Scientist: The target is YnaB, an uncharacterized protein from Bacillus subtilis: MEDATFHFKDPASPQEISDIEQKLGVTFPNDYKEFLLQHNGMEMFDGIEILSLEGIIEYNEVQDFPEGYVLIGYHFDGRYVIDTNKSKNGLGYMLYLDSIDDIEDAINLDSNFEIWFDMLVSLNGTKYWEVNPNLQEYYKLVSE

The starting antibody Fv, numbered sequentially along each chain, is: VH: QITLKESGPTLVKPTQTLTLTCTFSGFDSITNGKSVSWIRQPPGKALEWLASIWSKDHKFYNPSLKSRLTVTKDTSKNQVVLTMTNMDPVDTATYYCARLRGNYLVYWGQGTLVTVSS VL: DIQMTQSPSSLSTSVGDRVTITCRASQDISYNLAWYQQKPGKAPKLLIYDAAKLLSGVASRFSGSGSGTDFTFTISSLQPEDVATYFCQQNKGFPWTFGQGTKLEIK

Folding the sequences together gives this model.
Amino acid sequence: MEDATFHFKDPASPQEISDIEQKLGVTFPNDYKEFLLQHNGMEMFDGIEILSLEGIIEYNEVQDFPEGYVLIGYHFDGRYVIDTNKSKNGLGYMLYLDSIDDIEDAINLDSNFEIWFDMLVSLNGTKYWEVNPNLQEYYKLVSE
Amino acid sequence: QITLKESGPTLVKPTQTLTLTCTFSGFDSITNGKSVSWIRQPPGKALEWLASIWSKDHKFYNPSLKSRLTVTKDTSKNQVVLTMTNMDPVDTATYYCARLRGNYLVYWGQGTLVTVSS
Amino acid sequence: DIQMTQSPSSLSTSVGDRVTITCRASQDISYNLAWYQQKPGKAPKLLIYDAAKLLSGVASRFSGSGSGTDFTFTISSLQPEDVATYFCQQNKGFPWTFGQGTKLEIK
């Protein structure tokens, strides 16, 4: 299965999402919830994972994140995090953390989940913020 | 900078309980109270991980020593305490506390040599 | 438990020489490997994380490579201040385990 691009998972129910939000004390952004209602997690590009709700519970237990920050995916050992405190006020809530990073070191992707996902897919899993900073700046300007 | 310092006795007798304290100091960063790990190194030997505790109070112990180890955290004092029961001369080692940045042990205390002897 | 086997156990070489140290994990640890330098009487110092990434402030003569089970640490041109013990550590899973170390000396 060397060339498989995507491995989709079954949808989460609204109740499953609500239960996890309650357990974590957060409110997930609407675009991320719409993704979960289609797929409760996903693997793509042989090294990128969007966590299932079950994985979120498991893997967030060993993160020393402040309240409101939720690990939702991996890029090999890199981590994708939602800042749910920012999602109430705009589109700039997606973060990327290298394996050596604490939350204070995170790269702000200046995007919501949908934009981040679309960019990642369009660029075949490329970390576009590392390769072409102009793309990140462009999305910052058009994100609303 | 994050500064860690181990404190406790440097000499204990066999069968006694060792209690070591790791104290954070040196800055007003939000990284205070993060995970702390205890690692020991017998003279001339490899490092051995003992225990870790996260800010969410999840605790992990080396299975070979689990019955002898307890780790606790007091975030108000920026302290982590390791207790190791039934000390034996083979437990003579330098004991370090260390802290993660991300997933890696980046910040280390200077270490404290604990000698177990009659 | 994941065992880390490091070789050689000691190495004596000249200033300016290339130094290569290997570490093997008993099972696949992906990139979850660190390299440390430890001088006598001192705490370990992290040099390389995620198998190949150089920690900020560490000299560029140090490098790492590998993934899965086989890993290599290299000093491109040995300097006098590099005399130390070097060891690997896996952080894939608990218990975290360390290699026995390689004592590096100058001839």
């Amino acid at each position: 299965m060397e060339d498989a691009t995507f491995h989709f998972k079954d949808p989460a129910s609204p109740q499953e999402i609500s239960d996890i939000e309650q357990k974590l004390g957060v409110t997930f952004p609407n675009d991320y919830k719409e993704f979960l209602l289609q797929h409760n997690g996903m693997e793509m590009f042989d090294g990128i994972e969007i966590l299932s709700l079950e994985g979120i519970i498991e893997y967030n237990e060993v993160q020393d994140f402040p309240e409101g920050y939720v690990l939702i995916g991996y890029h090999f050992d890199g981590r994708y995090v939602i800042d749910t405190n920012k999602s109430k006020n705009g589109l700039g809530y997606m973060l990327y953390l290298d394996s050596i990073d604490d939350i204070e070191d995170a790269i702000n992707l200046d995007s919501n989940f949908e934009i981040w996902f679309d960019m990642l897919v369009s660029l075949n899993g490329t970390k576009y913020w590392e390769v072409n900073p102009n793309l990140q700046e462009y999305y910052k300007l058009v994100s609303e | 900078q994050i500064t860690l310092k181990e404190s406790g006795p440097t000499l204990v007798k066999p069968t006694q309980t060792l209690t070591l304290t790791c104290t954070f100091s040196g800055f007003d960063s939000i990284t205070n109270g993060k995970s702390v790990s205890w690692i020991r190194q017998p003279p001339g030997k490899a490092l051995e991980w003992l225990a870790s505790i996260w800010s969410k109070d999840h605790k992990f112990y080396n299975p070979s020593l689990k019955s002898r180890l307890t780790v606790t955290k007091d975030t108000s004092k920026n302290q982590v305490v390791l207790t190791m029961t039934n000390m034996d001369p083979v437990d003579t080692a330098t004991y370090y506390c260390a802290r993660l940045r991300g997933n890696y042990l980046v910040y280390w205390g200077q270490g404290t040599l604990v000698t177990v002897s009659s | 438990d994941i065992q880390m086997t490091q070789s050689p156990s000691s190495l004596s070489t000249s200033v300016g020489d290339r130094v290569t140290i290997t570490c093997r994990a008993s099972q696949d640890i992906s990139y979850n490997l660190a390299w440390y330098q430890q001088k006598p009487g001192k705490a370990p110092k992290l040099l390389i994380y995620d198998a190949a990434k150089l920690l900020s402030g560490v000299a560029s003569r140090f490098s790492g490579s590998g993934s899965g089970t086989d890993f290599t640490f290299t000093i491109s041109s040995l300097q006098p201040e590099d005399v130390a013990t070097y060891f690997c550590q896996q952080n894939k899973g608990f218990p975290w385990t360390f290699g026995q170390g390689t004592k590096l000396e100058i001839k």

Colleague: The structures and binding effects, however plausible, are computed rather than measured.

Scientist: Light-chain Tyr31 only grazes target Asp77. Does predicted binding survive Y31K intact?

Colleague: Yes, intact. Despite its opposite charge, the lysine finds no steady partner, and the tyrosine probably contributes little. The starting design stays.

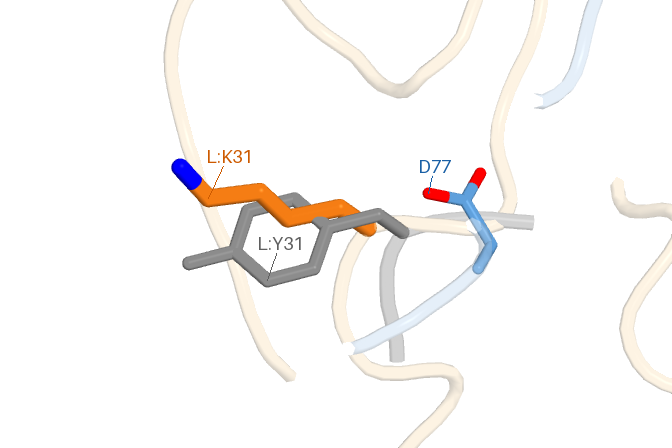
Light-chain Y31K beside target Asp77, with the old side chain gray, the new one orange and the target blue. In every panel, a dashed line is a polar contact in that particular model; some don't hold up in repeat predictions, and the text doesn't count them.

Scientist: Heavy-chain Trp54 rests against target Val62 and Asp64 and hydrogen-bonds to the Val62 backbone. Heavy-chain Leu100 brushes target Asp102, and light-chain Asn32 brushes target Asp77. True or false: heavy-chain W54E + L100Y with light-chain N32K weakens predicted binding.

Colleague: True, by a large margin. Light-chain Lys32 forms a salt bridge with target Asp77, but heavy-chain Tyr100 remains marginal and Glu54 holds nothing. Trading an aromatic ring for a negative charge near an acidic surface is a plausible cause, though it is not isolated.

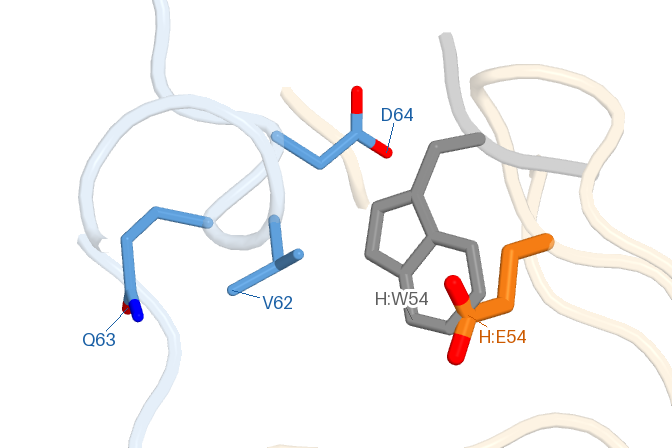
Heavy-chain W54E with target Val62, Gln63 and Asp64.

Scientist: Heavy-chain W54Y puts a smaller ring in place of that same tryptophan. Is it a gain, a loss or neutral?

Colleague: A predicted gain, making this the best design so far. Tyrosine gives up the backbone hydrogen bond but still lies against target Val62. Light-chain Phe94 now reaches that valine too, and heavy-chain Ser55 settles against target Asp64. The smaller ring may let its neighbours fit more closely.

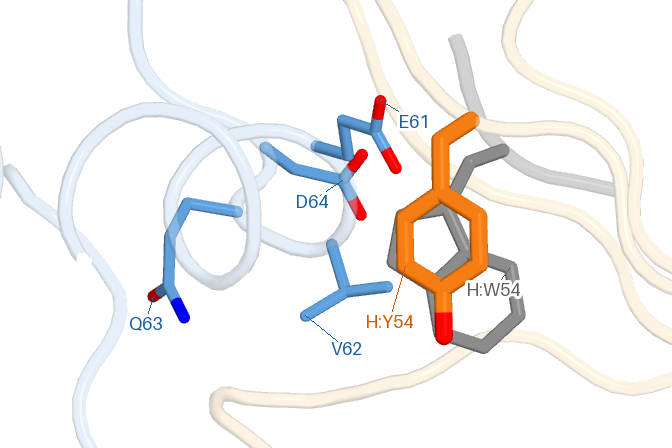
Heavy-chain W54Y with target Glu61, Val62, Gln63 and Asp64.

Scientist: Heavy-chain Arg101 contacts target Ile100, hydrogen-bonds to its backbone, and forms salt bridges with target Asp101 and Asp105. Heavy-chain Gly33 skims target Asp64, while light-chain Ala52 has no steady contact. Does binding survive heavy-chain G33F + R101K with light-chain A52L?

Colleague: Yes, it is predicted to be about the same, so the variant is not kept. Lysine retains the arginine's contacts except target Asp101, which may be enough. Neither the phenylalanine nor the leucine engages the target.

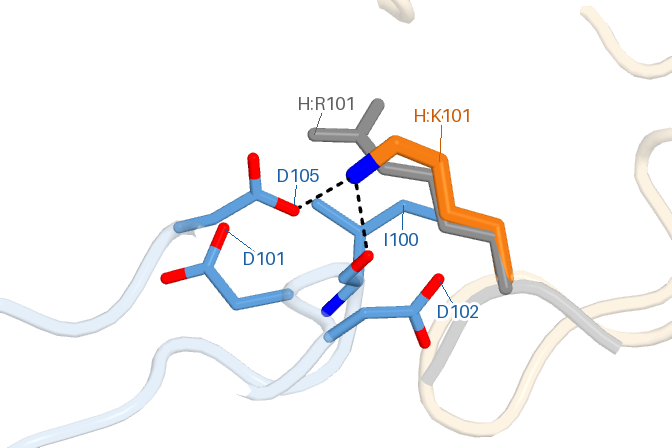
Heavy-chain R101K with target Ile100, Asp101, Asp102 and Asp105.

Scientist: Heavy-chain Leu100 hardly reaches target Asp102. True or false: with L100N, the antibody no longer binds as well as the best design so far.

Colleague: False; it is expected to bind about as well. The asparagine makes no lasting target contact, suggesting that this side chain matters little to the interface. Leucine stays.

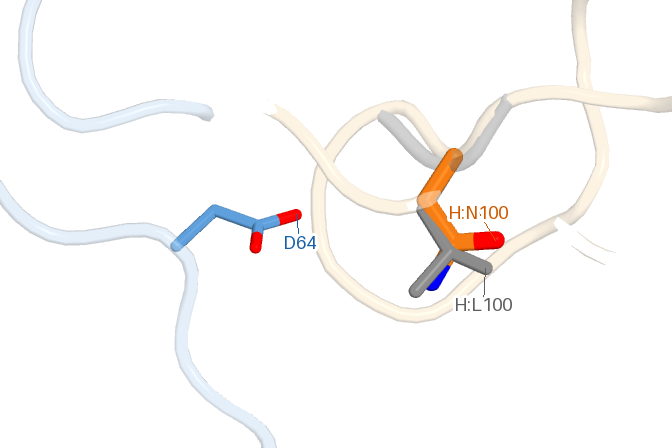
Heavy-chain L100N with target Asp64.

Scientist: How would you label heavy-chain L100H, at the same marginal position: gain, loss or neutral?

Colleague: Neutral in the predictions, and not carried forward. Histidine also finds no partner. Target Asp102 swaps its salt bridge from heavy-chain Lys34 to heavy-chain Arg99, which may be an even trade.

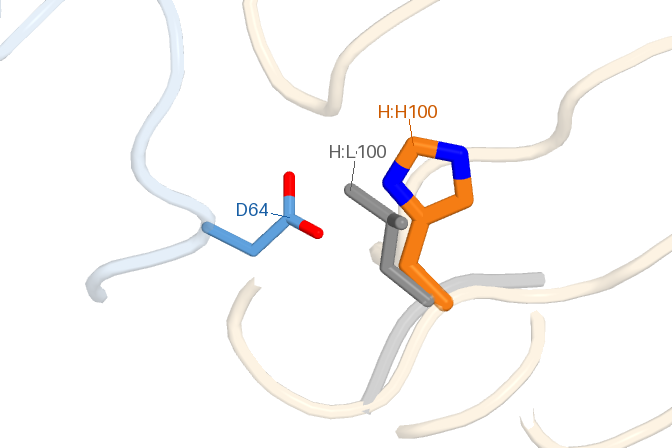
Heavy-chain L100H with target Asp64.

Scientist: Heavy-chain Ser55 sits against target Asp64 and hydrogen-bonds to it through its own backbone. Does binding survive S55Y intact?

Colleague: Yes, modelled binding holds without improving, so serine stays. Tyrosine keeps both interactions. A bond made by the backbone needs no particular side chain, which probably explains the tolerance.

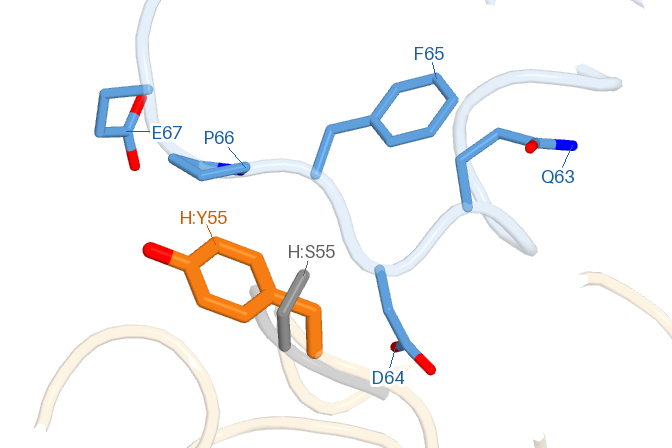
Heavy-chain S55Y with target Gln63, Asp64, Phe65, Pro66 and Glu67.

Scientist: Heavy-chain R101L replaces the arginine that holds target Ile100, Asp101 and Asp105. True or false: this variant binds less well.

Colleague: True, it is predicted to bind far less well. Leucine leans on target Asp102 but makes none of the arginine's contacts. The backbone hydrogen bonds from heavy-chain Ser35 and Ser55 to target Asp64 also disappear. A positive charge in this acidic patch seems to steady the wider interface.

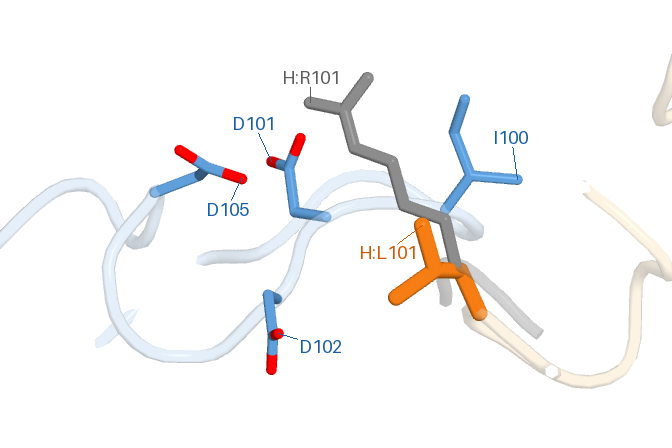
Heavy-chain R101L with target Ile100, Asp101, Asp102 and Asp105.

Scientist: Heavy-chain Tyr54 and Phe60 both rest on target Val62, and heavy-chain Gly33 skims target Asp64. Label G33F + Y54W + F60H as gain, loss or neutral.

Colleague: Neutral, as computed, and not kept. Tryptophan restores the hydrogen bond to the target Val62 backbone, histidine only grazes that valine, and the new phenylalanine stays peripheral. The contacts do not explain why undoing the earlier gain costs so little here.

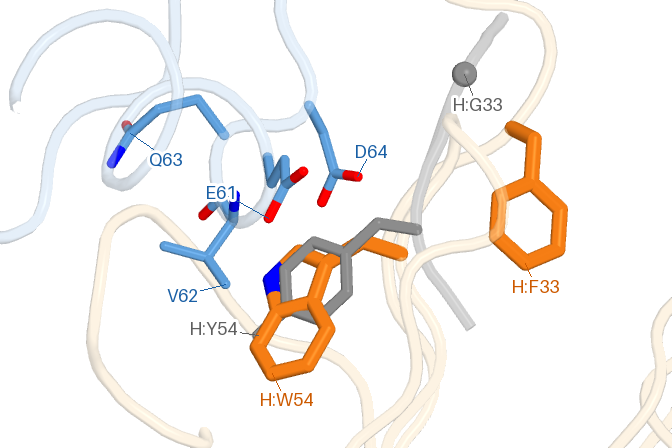
Heavy-chain Y54W + G33F with target Glu61, Val62, Gln63 and Asp64.

Scientist: Take heavy-chain R101K alone, where arginine touches target Ile100 and pairs with two aspartates. Does binding survive?

Colleague: Yes, and it improves slightly in the predictions, so this substitution joins W54Y in the best design so far. Lysine keeps the packing and backbone hydrogen bond with target Ile100 and the salt bridge to Asp105. The bridge to target Asp101 goes, but heavy-chain Arg99 regains one with target Asp102, which may compensate.

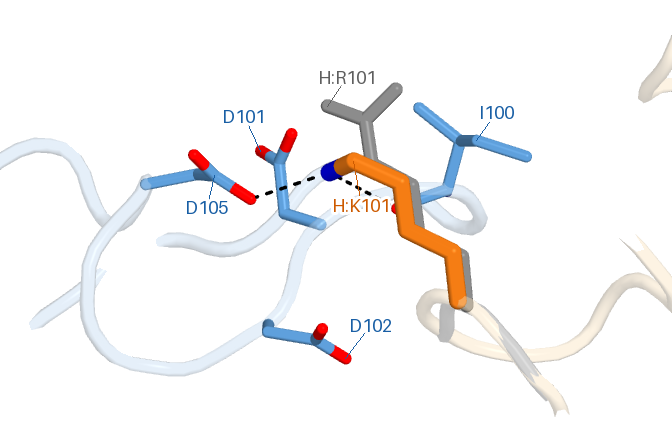
Heavy-chain R101K with target Ile100, Asp101, Asp102 and Asp105.

Scientist: Heavy-chain Phe60 touches target Val62, heavy-chain Asn103 bonds backbone to backbone with target Ser99, and light-chain Lys92 has no steady partner. True or false: heavy-chain F60Y + N103L with light-chain K92R weakens binding.

Colleague: False; predicted binding is about level, and the variant is set aside. Both heavy-chain positions keep their contacts, while tyrosine adds a hydrogen bond to target Glu61 and leucine nestles against target Arg79 and Ser99. Light-chain Arg92 stays unengaged. Losses elsewhere, including heavy-chain Arg99's salt bridge, may offset the additions.

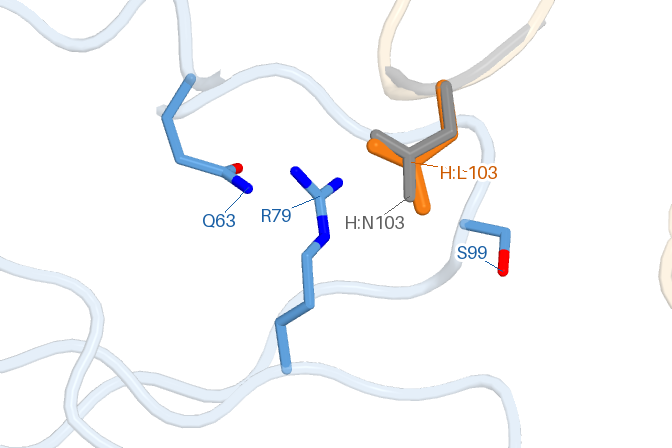
Heavy-chain N103L with target Gln63, Arg79 and Ser99.

Scientist: Light-chain Ala52, in CDR-L2, makes no steady target contact. Is A52L alone a gain, a loss or neutral?

Colleague: Neutral by prediction. Leucine does not engage the target either, and the other contacts are unchanged, so the extra bulk apparently has nothing to act on. Alanine stays.

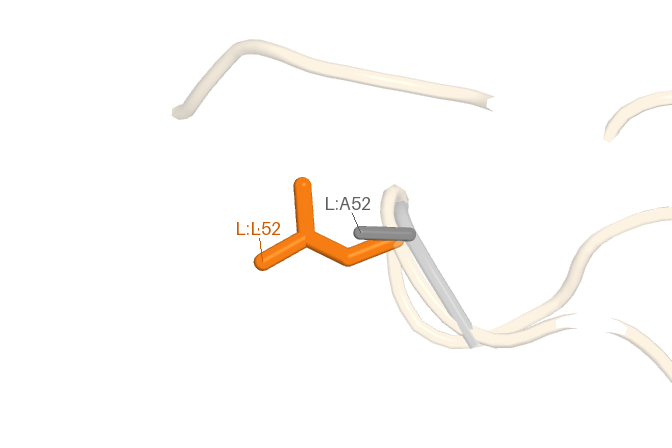
Light-chain A52L, with no target residue near enough to draw.

Scientist: Heavy-chain Lys56 brushes target Glu67, heavy-chain His58 lies against target Glu61, and heavy-chain Lys101 holds target Ile100 and Asp105. Does binding survive K56W + H58I + K101H?

Colleague: No, predicted binding weakens sharply. The antibody cannot be placed reliably on the target, so its new contacts are unknown. Removing two lysines facing an acidic surface is a reasonable suspect, since histidine is mostly uncharged, but no single substitution can be blamed.

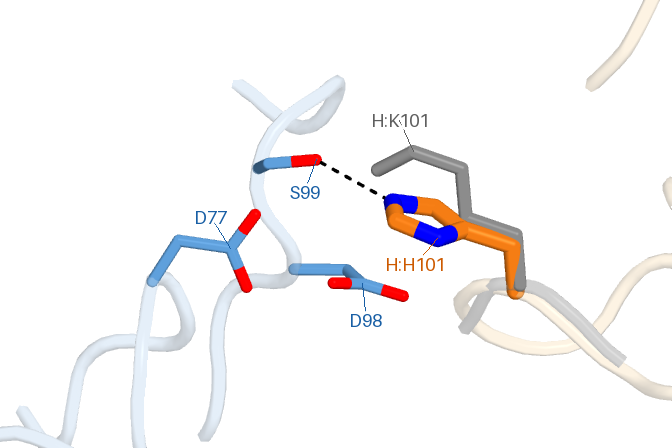
Heavy-chain K101H with target Asp77, Asp98 and Ser99, the old binder laid onto the new pose.

Scientist: Heavy-chain Asp28 sits near the similarly charged target Glu104. Heavy-chain Phe60 and Asn103 still meet target Val62 and Ser99. True or false: D28N + F60Y + N103L binds less well than the best design so far.

Colleague: False; it is predicted to bind slightly better, and all three are carried forward. Asparagine makes no steady contact but removes the like-charge pairing. Tyrosine again bonds to target Glu61, leucine meets target Arg79 and Ser99, and light-chain Lys53 gains a salt bridge to target Asp77. Since F60Y + N103L was neutral alongside light-chain K92R, reduced repulsion may tip the balance, though D28N is not isolated.

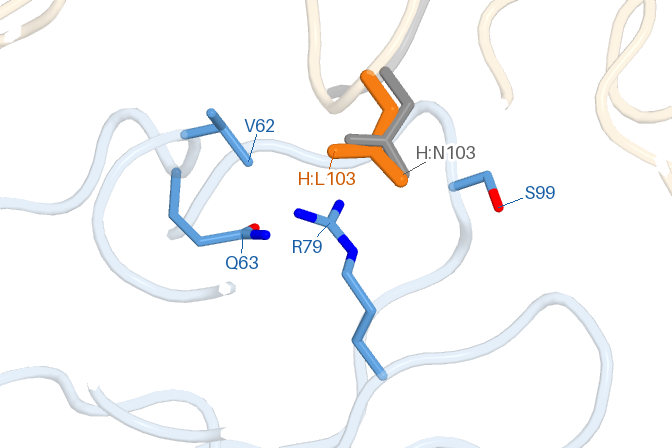
Heavy-chain N103L with target Val62, Gln63, Arg79 and Ser99.

Scientist: Heavy-chain Val106 just reaches target Ile100. Is V106F a gain, a loss or neutral?

Colleague: Neutral, as modelled, so valine stays. The ring finds no stable contact. Heavy-chain Leu103 and Tyr104 lose their packing against target Ser99, apparently at little cost.

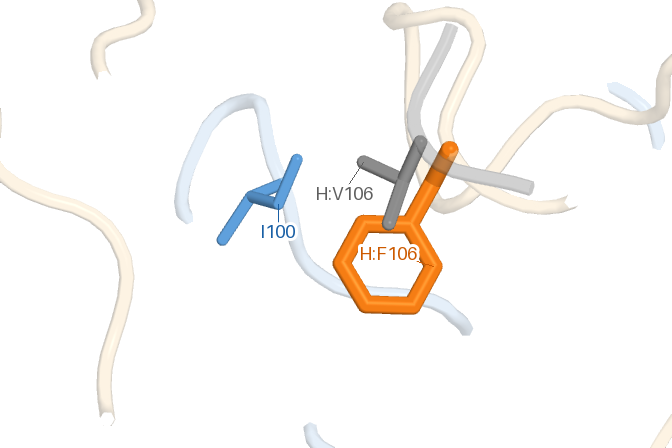
Heavy-chain V106F with target Ile100.

Scientist: Heavy-chain His58 lies against target Glu61. Does binding survive H58R intact?

Colleague: No, it is predicted to weaken. Arginine keeps the contact and adds a salt bridge, but heavy-chain Tyr60 loses its hydrogen bond to the same glutamate, and heavy-chain Lys101 loses its packing against target Ile100. The new charge pair may displace more than it adds.

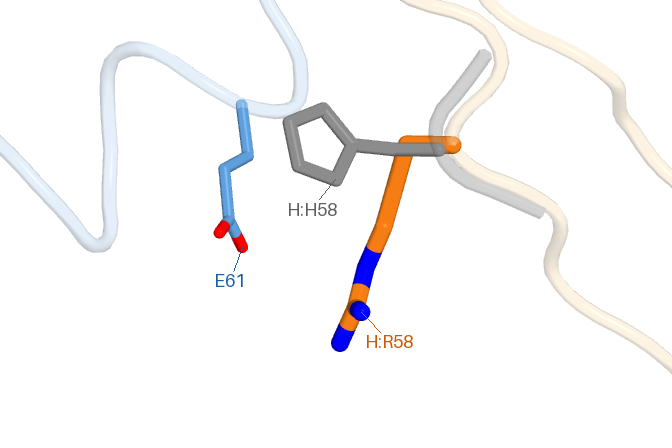
Heavy-chain H58R with target Glu61.

Scientist: Heavy-chain Arg99 and Val106 now only graze target Asp102 and Ile100, respectively, while heavy-chain Lys101 holds target Ile100 and Asp105. True or false: R99Y + K101M + V106K weakens binding.

Colleague: True, and the predicted loss is large. Tyrosine hydrogen-bonds to target Asp102 and methionine rests against it, but the old lysine's contacts vanish and the new lysine finds no partner. Although three substitutions are involved, the resemblance to R101L suggests that the charge is needed specifically at heavy-chain position 101.

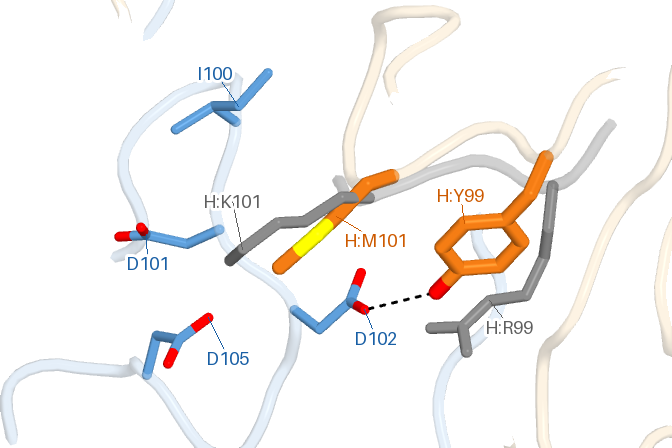
Heavy-chain K101M + R99Y with target Ile100, Asp101, Asp102 and Asp105.

Scientist: Which design is best overall?

Colleague: The one with heavy-chain D28N + W54Y + F60Y + R101K + N103L and an unchanged light chain. It is predicted to bind far better than the start, with a confidently modelled interface: VH: QITLKESGPTLVKPTQTLTLTCTFSGFNSITNGKSVSWIRQPPGKALEWLASIYSKDHKYYNPSLKSRLTVTKDTSKNQVVLTMTNMDPVDTATYYCARLKGLYLVYWGQGTLVTVSS VL: DIQMTQSPSSLSTSVGDRVTITCRASQDISYNLAWYQQKPGKAPKLLIYDAAKLLSGVASRFSGSGSGTDFTFTISSLQPEDVATYFCQQNKGFPWTFGQGTKLEIK

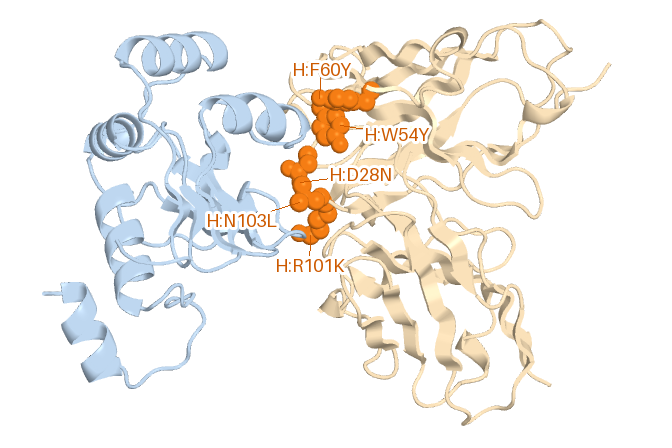
The final complex, with the target pale blue, the binder pale orange and the side chains that differ from the start as orange spheres.

Scientist: What does this target want from a binder?

Colleague: The predictions favor well-placed positive charges around its acidic loops. Heavy-chain position 101 is the clearest case: lysine or arginine can reach both the target Ile100 backbone and Asp105, with lysine slightly ahead. Heavy-chain Lys34 pairs with target Asp102, and light-chain Lys53 with target Asp77 and Asp98.

They also favor covering two hydrophobic spots. Heavy-chain tyrosines at 54 and 60 meet target Val62, while heavy-chain Tyr104 and light-chain Tyr49 and Leu55 gather around target Ile100. Backbone hydrogen bonds from heavy-chain Ser35, Gly102 and Leu103 tie in target Asp64, Asp102 and Ser99, and a neutral residue at heavy-chain 28 may ease repulsion.

They argue against an uncharged residue at heavy-chain 101, arginine at heavy-chain 58 and, less certainly, an acid at heavy-chain 54. Extra bulk at the margins brings no clear predicted benefit, and a new salt bridge has to be weighed against the contacts it disturbs.